The target was an Hpt domain-containing protein from Acidobacterium, possibly a single domain of it: MALDDEKLATIQIKLDAIWKASKPALLERLATLESSCGEWLDHPENEDARQTAHDAAHKLAGVLGTFGLARGSQIASEIERIVSTPGHEPLPQMPHLLAELREMIVVKQ

The starting design was a 92-residue minibinder: SEKKVIKLAIKVINFINENGSKEGVEKMMEKAKKKLSPEDFDEIVLALGVGYEKSGNKLNKDLYIVMLEFLLKVTKDEDNRKLAESLIKKLR

Co-folded model of the target and the binder:
């Protein structure tokens, strides 16, 4: 396993480099999610805000899963589920989910 | 350059997670293989596969498997083949 351990260490270094390069764009997408969710919470009939939130949450869920942020991916998937139904009333846990998601992304080095 | 390699890896991640299809992932892998050395190509694919597997995420699992199966078909590195096989087995 010594060769396998060295290979895995090299792979992890590459994954970390990909994460560091990805993080600014992920924070930008998170900001889009936050603003579109805020707009949707204030105006639940705003279909454009709902769809923007849906797209941002979907993309975050997938990408965060690649970087080992399983909880972040789960939170993004839950937000995606909440905003998937047109006309669905916003849920009071949405701001808490958004805050936890931001913490997950910001804290990862 | 490493910047080119990382940018291509990010394009692959985004493609898989935004609107990828099995056929589209295969075409993306063919393009990526042509742009990278065999070593860089294998390393990107394995990095993405390892990250996905470690997360326990099930979103787009079939597409990540297609990516890893492509590596199995084209790689000349036996250690890389074994790792990809292990990842696919864990995902299924």
């Amino acid at each position: 396993m010594a060769l396998d351990d060295e290979k895995l260490a090299t792979i992890q270094i590459k994954l970390d480099a990909i994460w560091k390069a990805s993080k600014p764009a992920l924070l930008e997408r998170l900001a889009t999610l936050e603003s579109s969710c805020g707009e949707w919470l204030d105006h639940p009939e705003n279909e454009d805000a709902r769809q923007t939130a849906h797209d941002a949450a979907h993309k975050l869920a997938g990408v965060l899963g690649t970087f080992g942020l399983a909880r972040g991916s789960q939170i993004a998937s839950e937000i995606e589920r909440i905003v998937s139904t047109p006309g669905h009333e916003p849920l009071p846990q949405m701001p808490h989910l958004l805050a936890e998601l931001r913490e997950m992304i910001v804290v990862k080095q | 350059s490493e910047k080119k390699v990382i940018k291509l890896a990010i394009k692959v991640i985004n493609f898989i997670n935004e609107n990828g299809s099995k056929e589209g992932v295969e075409k993306m892998m063919e393009k990526a293989k042509k742009k990278l050395s065999p070593e860089d190509f294998d390393e990107i694919v394995l990095a993405l596969g390892v990250g996905y597997e470690k997360s326990g995420n099930k979103l787009n699992k079939d597409l990540y498997i297609v990516m890893l199966e492509f590596l199995l078909k084209v790689t000349k590195d036996e250690d890389n083949r074994k790792l990809a096989e292990s990842l696919i087995k864990k995902l299924r």

The site was mostly helical. Binder helices 1 and 3 covered a largely nonpolar patch formed by target Ile11, Leu15, Ile18, Val63, Thr66 and Phe67. Beside it, target Gly62, Gly65 and Gly68 left backbone accessible, while target Lys7, Lys14 and Arg29 offered charged partners. All structures and binding effects here were computed, and none of the binders was made or tested.

## Round 1: Ala9Phe

Ala9Phe was predicted to bind far more weakly than the starting design. In helix 1, alanine had rested against target Ile18; phenylalanine also reached target Leu15, Thr66 and Phe67. However, the binder shifted and neighboring contacts rearranged, suggesting that the ring was too large for the space.

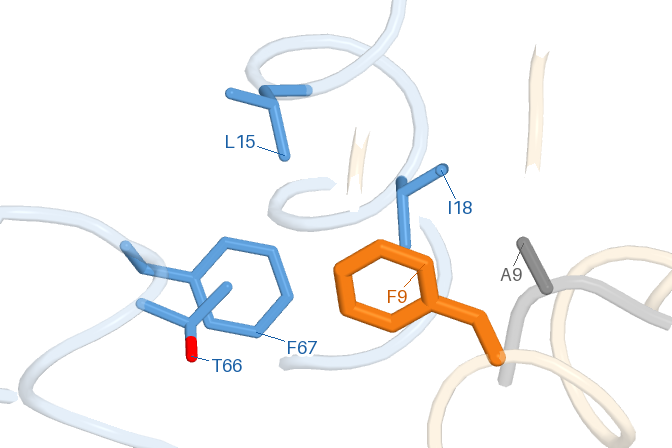
Ala9Phe with target Leu15, Ile18, Thr66 and Phe67, showing the old side chain in gray, the new in orange and target residues in blue. Only one of the repeated predictions is pictured each time, with dashes for its possible hydrogen bonds; the description keeps to bonds found in a majority of the models.

## Round 2: Asn80Gly

Asn80Gly scored about level with the start and was not kept. Glycine in helix 5 gave up a hydrogen bond to target Lys7, and binder Asn57 lost its bond to target Ser73. Neither seemed essential, perhaps because water can replace such partners.

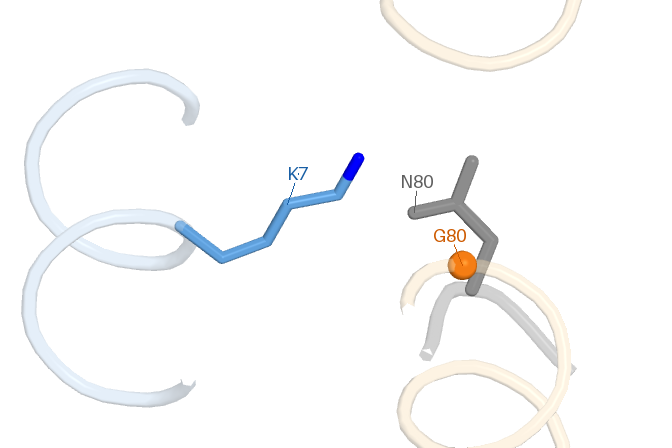
Asn80Gly beside target Lys7.

## Round 3: Asn57Ser

Asn57Ser left predicted binding about the same, so asparagine stayed. The shorter loop residue still lay against target Gly65 but no longer bonded to target Ser73, again suggesting that this bond added little.

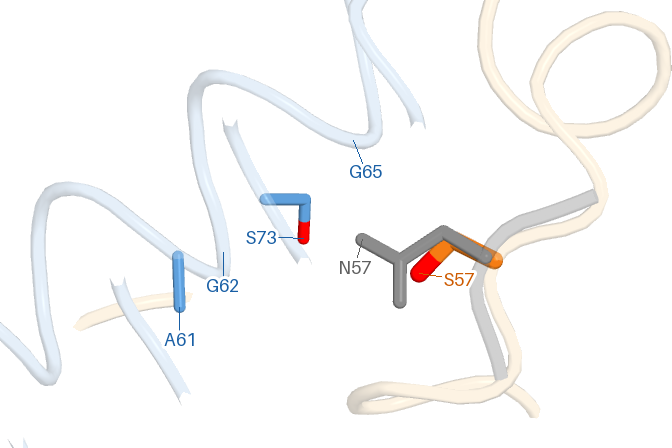
Asn57Ser with target Ala61, Gly62, Gly65 and Ser73.

## Round 4: Asn17Ala

Asn17Ala scored on a par with the start and was set aside. This helix 1 position kept its contact with target Gly62 and its backbone hydrogen bond to target His58, which needed no particular side chain. Binder Asn19 gained a bond to that histidine, while binder Leu46 lost contact with target Ile11.

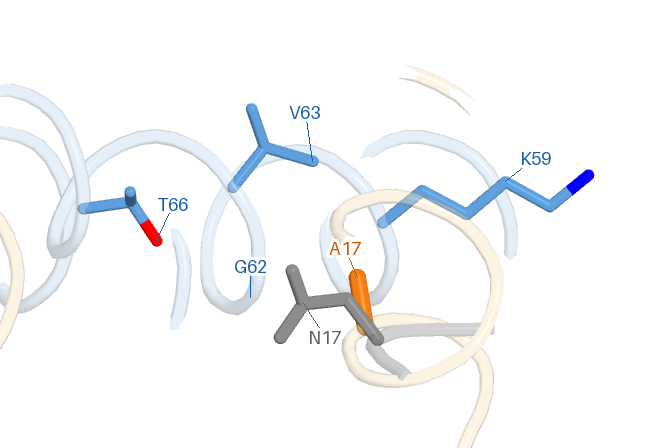
Asn17Ala with target Lys59, Gly62, Val63 and Thr66.

## Round 5: Asn17Met

With Asn17Met, the design scored far below the start. Methionine still met target Gly62, but the backbone bond to target His58 disappeared, as did binder Ile13's contact with target Thr66. Since alanine was tolerated, excess length was a likelier cause than loss of the amide.

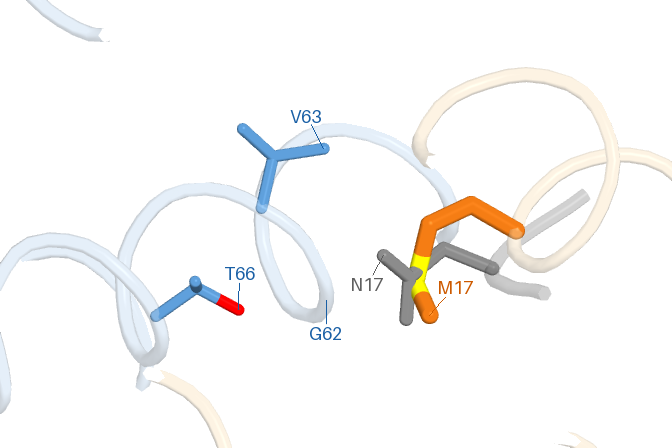
Asn17Met with target Gly62, Val63 and Thr66.

## Round 6: Tyr52Thr

Tyr52Thr was predicted to bind more tightly and became the running best. Both residues at this helix 3 position only grazed target Gly65 and Thr66. The new contact came from binder Tyr64, which now packed against target Thr66 as well as bonding to it. Removing the bulky ring may have let the surfaces settle together.

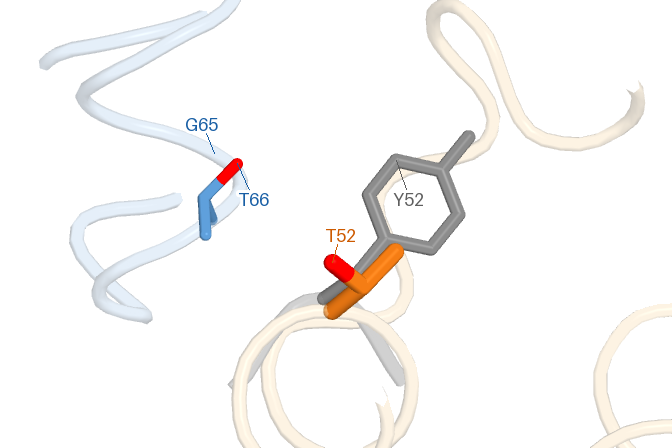
Tyr52Thr beside target Gly65 and Thr66.

## Round 7: Leu48Thr

Leu48Thr scored far below the running best. Leucine in helix 3 had made only glancing contact with target Ile18 and Thr66, yet the variant could not be placed reliably on the target. Direct contacts did not explain this; leucine may have supported the binder's own fold.

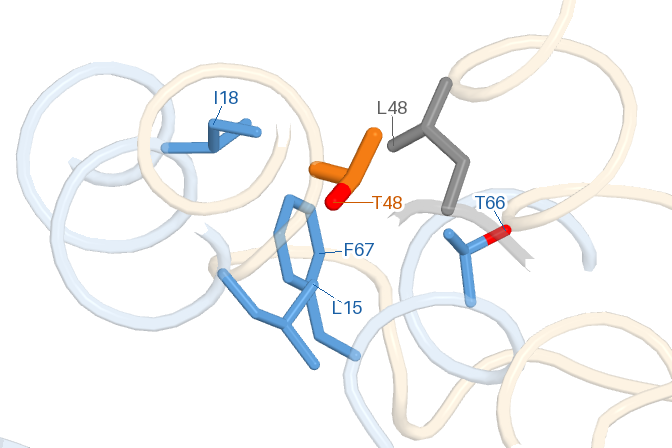
Leu48Thr laid onto the earlier design's pose, with target Leu15, Ile18, Thr66 and Phe67.

## Round 8: Ala47Val

The Ala47Val variant was predicted to bind more weakly than the running best. Valine in helix 3 kept alanine's contacts with target Lys14 and Leu15 and added target Ile11, but binder Ile6, Leu46 and Tyr64 all lost packing. The branched side chain may have wedged the surfaces apart.

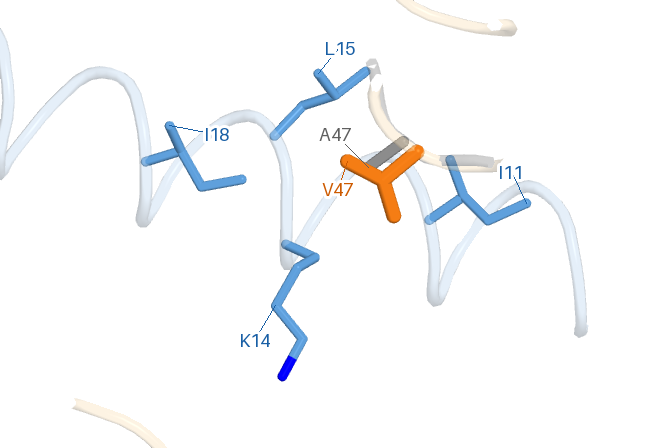
Ala47Val among target Ile11, Lys14, Leu15 and Ile18.

## Round 9: Lys54Ser

Lys54Ser made little difference to predicted binding and was not adopted. Lysine in helix 3 had hydrogen-bonded to target Gln12, whereas serine merely brushed target Gly68. The bond may have barely repaid the cost of holding a flexible side chain still.

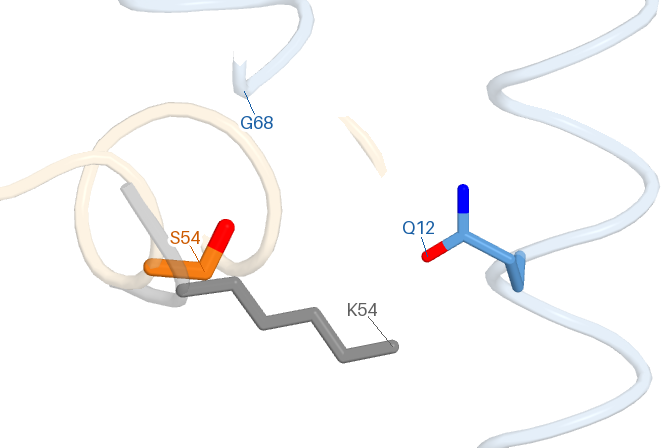
Lys54Ser with target Gln12 and Gly68.

## Round 10: Asn17Lys

Asn17Lys was predicted to bind much more weakly. In the running best, asparagine sat against target Gly62 and Val63 and hydrogen-bonded to target Thr66. Lysine yielded no trustworthy model of the complex, but the outcome echoed methionine's and suggested little room for long side chains.

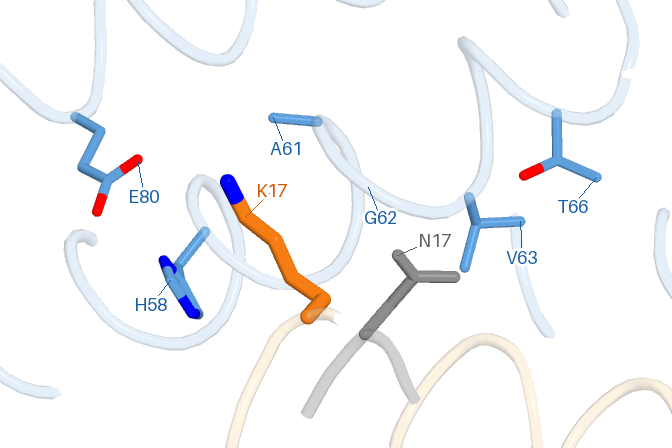
Asn17Lys with target His58, Ala61, Gly62, Val63, Thr66 and Glu80.

## Round 11: Gly51Ile

Gly51Ile scored below the running best. Glycine in helix 3 had only skimmed the surface, while isoleucine pressed against target Leu15 and Phe67. Binder Leu46, Ala47 and Ser55 lost contacts with target Ile11, Lys14 and Gly68, respectively, so the added bulk probably disturbed the seating of the helix.

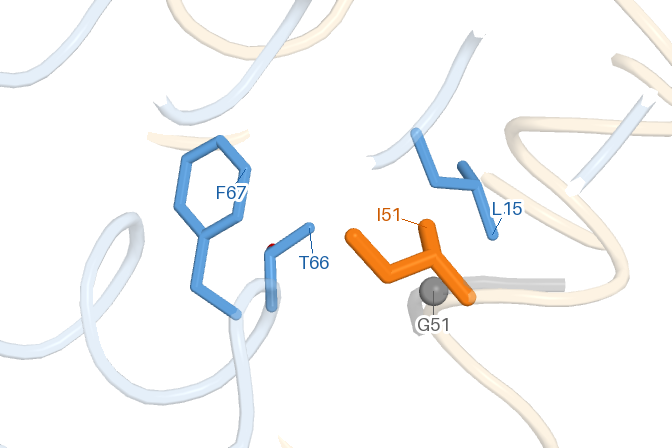
Gly51Ile with target Leu15, Thr66 and Phe67.

## Round 12: Tyr64Trp

With Tyr64Trp, the binder was predicted to bind more weakly. Tyrosine in helix 4 had both packed against and hydrogen-bonded to target Thr66. Tryptophan, larger and lacking the hydroxyl, hardly met that residue, which plausibly explained the decline, although binder Leu46 and Ser55 also lost contacts.

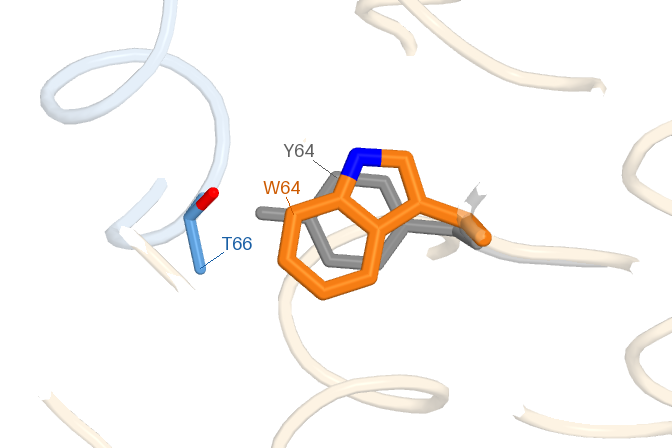
Tyr64Trp beside target Thr66.

## Round 13: Leu59Met

Leu59Met scored about even with the running best, and leucine was retained. This loop position kept its contact with target Ala61 and added target Gly62. Either nonpolar side chain apparently suited the spot.

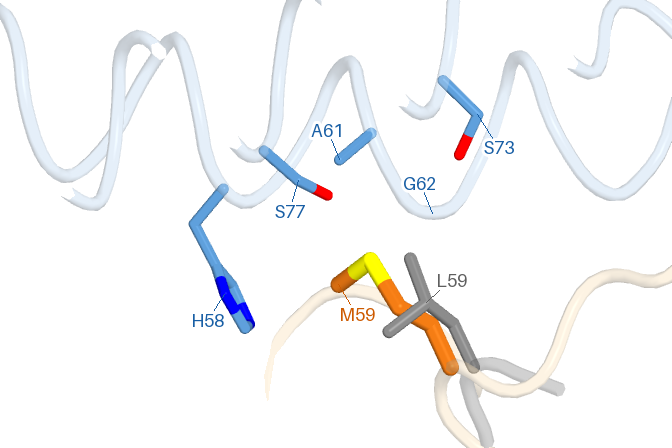
Leu59Met with target His58, Ala61, Gly62, Ser73 and Ser77.

## Round 14: Ser55Gly

Ser55Gly scored above the running best and was carried forward with Tyr52Thr. Serine in helix 3 had bonded to the backbone of target Gly65 and leaned on target Gly65 and Gly68. Glycine kept only faint contact, but binder Gly51 gained a backbone-to-backbone hydrogen bond with target Gly68. Removing the side chain probably let the main chains approach more closely.

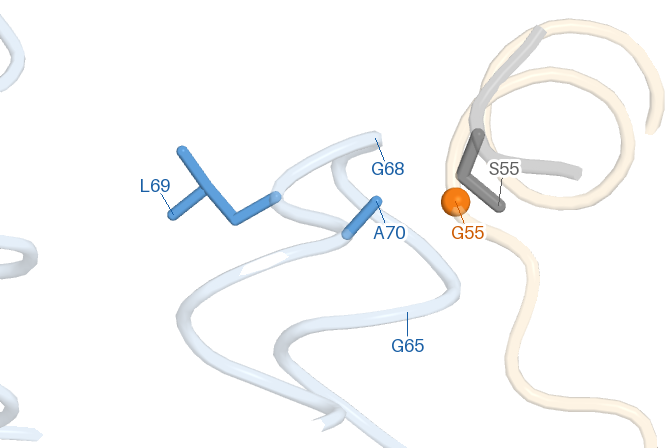
Ser55Gly with target Gly65, Gly68, Leu69 and Ala70.

## Round 15: Asn80Glu

Asn80Glu was predicted to bind far more weakly than the new running best. Asparagine had hydrogen-bonded to target Lys7, and glutamate could in principle have formed a salt bridge there, but no dependable binding arrangement emerged. Glycine had been tolerated earlier, so losing the bond was not a sufficient explanation, and the cause remained unclear.

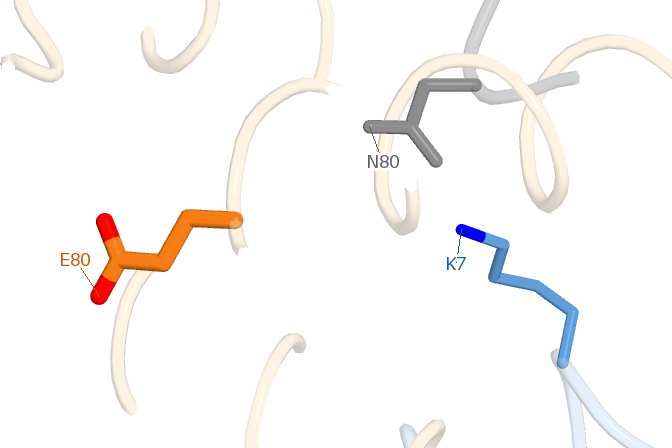
Asn80Glu laid onto the earlier design's pose, beside target Lys7.

## Round 16: Ile13Phe

Ile13Phe scored below the running best. Phenylalanine in helix 1 retained contact with target Val63 and Phe67 but traded target Thr66 for Ile18. Binder Asn17 lost its hydrogen bond to target Thr66, and binder Gly51 and Thr52 lost their backbone bonds to target Gly68 and Thr66. The ring seemed to disrupt the close fit.

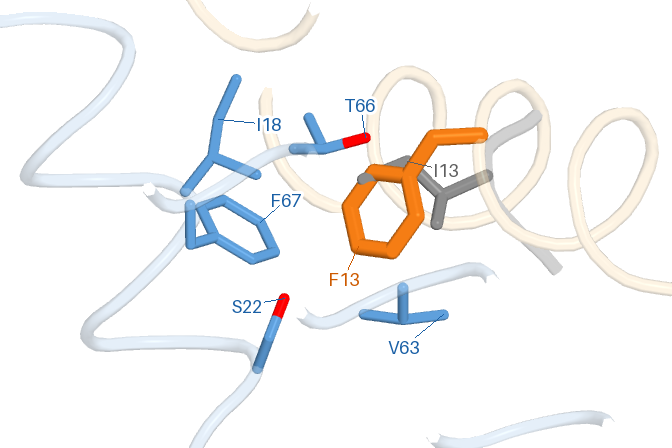
Ile13Phe with target Ile18, Ser22, Val63, Thr66 and Phe67.

## The final design

The best design was Tyr52Thr/Ser55Gly, which scored far above the start and had a confidently predicted interface: SEKKVIKLAIKVINFINENGSKEGVEKMMEKAKKKLSPEDFDEIVLALGVGTEKGGNKLNKDLYIVMLEFLLKVTKDEDNRKLAESLIKKLR

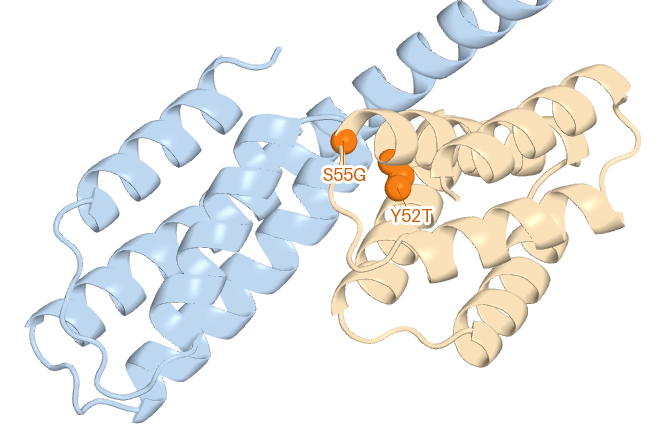
The final complex, with the target in pale blue, the binder in pale orange and the Tyr52Thr/Ser55Gly changes as orange spheres.

## What this target wanted

The predictions favored a close fit with compact side chains. Binder Ile6, Ala9, Ile13, Leu46, Ala47 and Val50 covered the nonpolar patch, with alanine preferred at 9 and 47 and isoleucine at 13. Along target Gly65 to Gly68, the favored binder residues were Gly51, Thr52 and Gly55, whose small size apparently allowed hydrogen bonds between backbones. Binder Tyr64 suited target Thr66, binder Leu48 was worth keeping, and binder position 17 accepted asparagine or alanine.

Binder Glu2 and Glu43 formed salt bridges with target Lys14, and binder Glu18 with target Arg29, though no edit probed their value. The hydrogen bonds from binder Lys54, Asn57 and Asn80 appeared dispensable.

In the binder, the predictions argued against added bulk at 9, 13, 47, 51 and 64, long side chains at 17, threonine at 48 and glutamate at 80. Larger residues often gained contacts of their own while costing their neighbors others, and the fit of the whole interface seemed to matter more.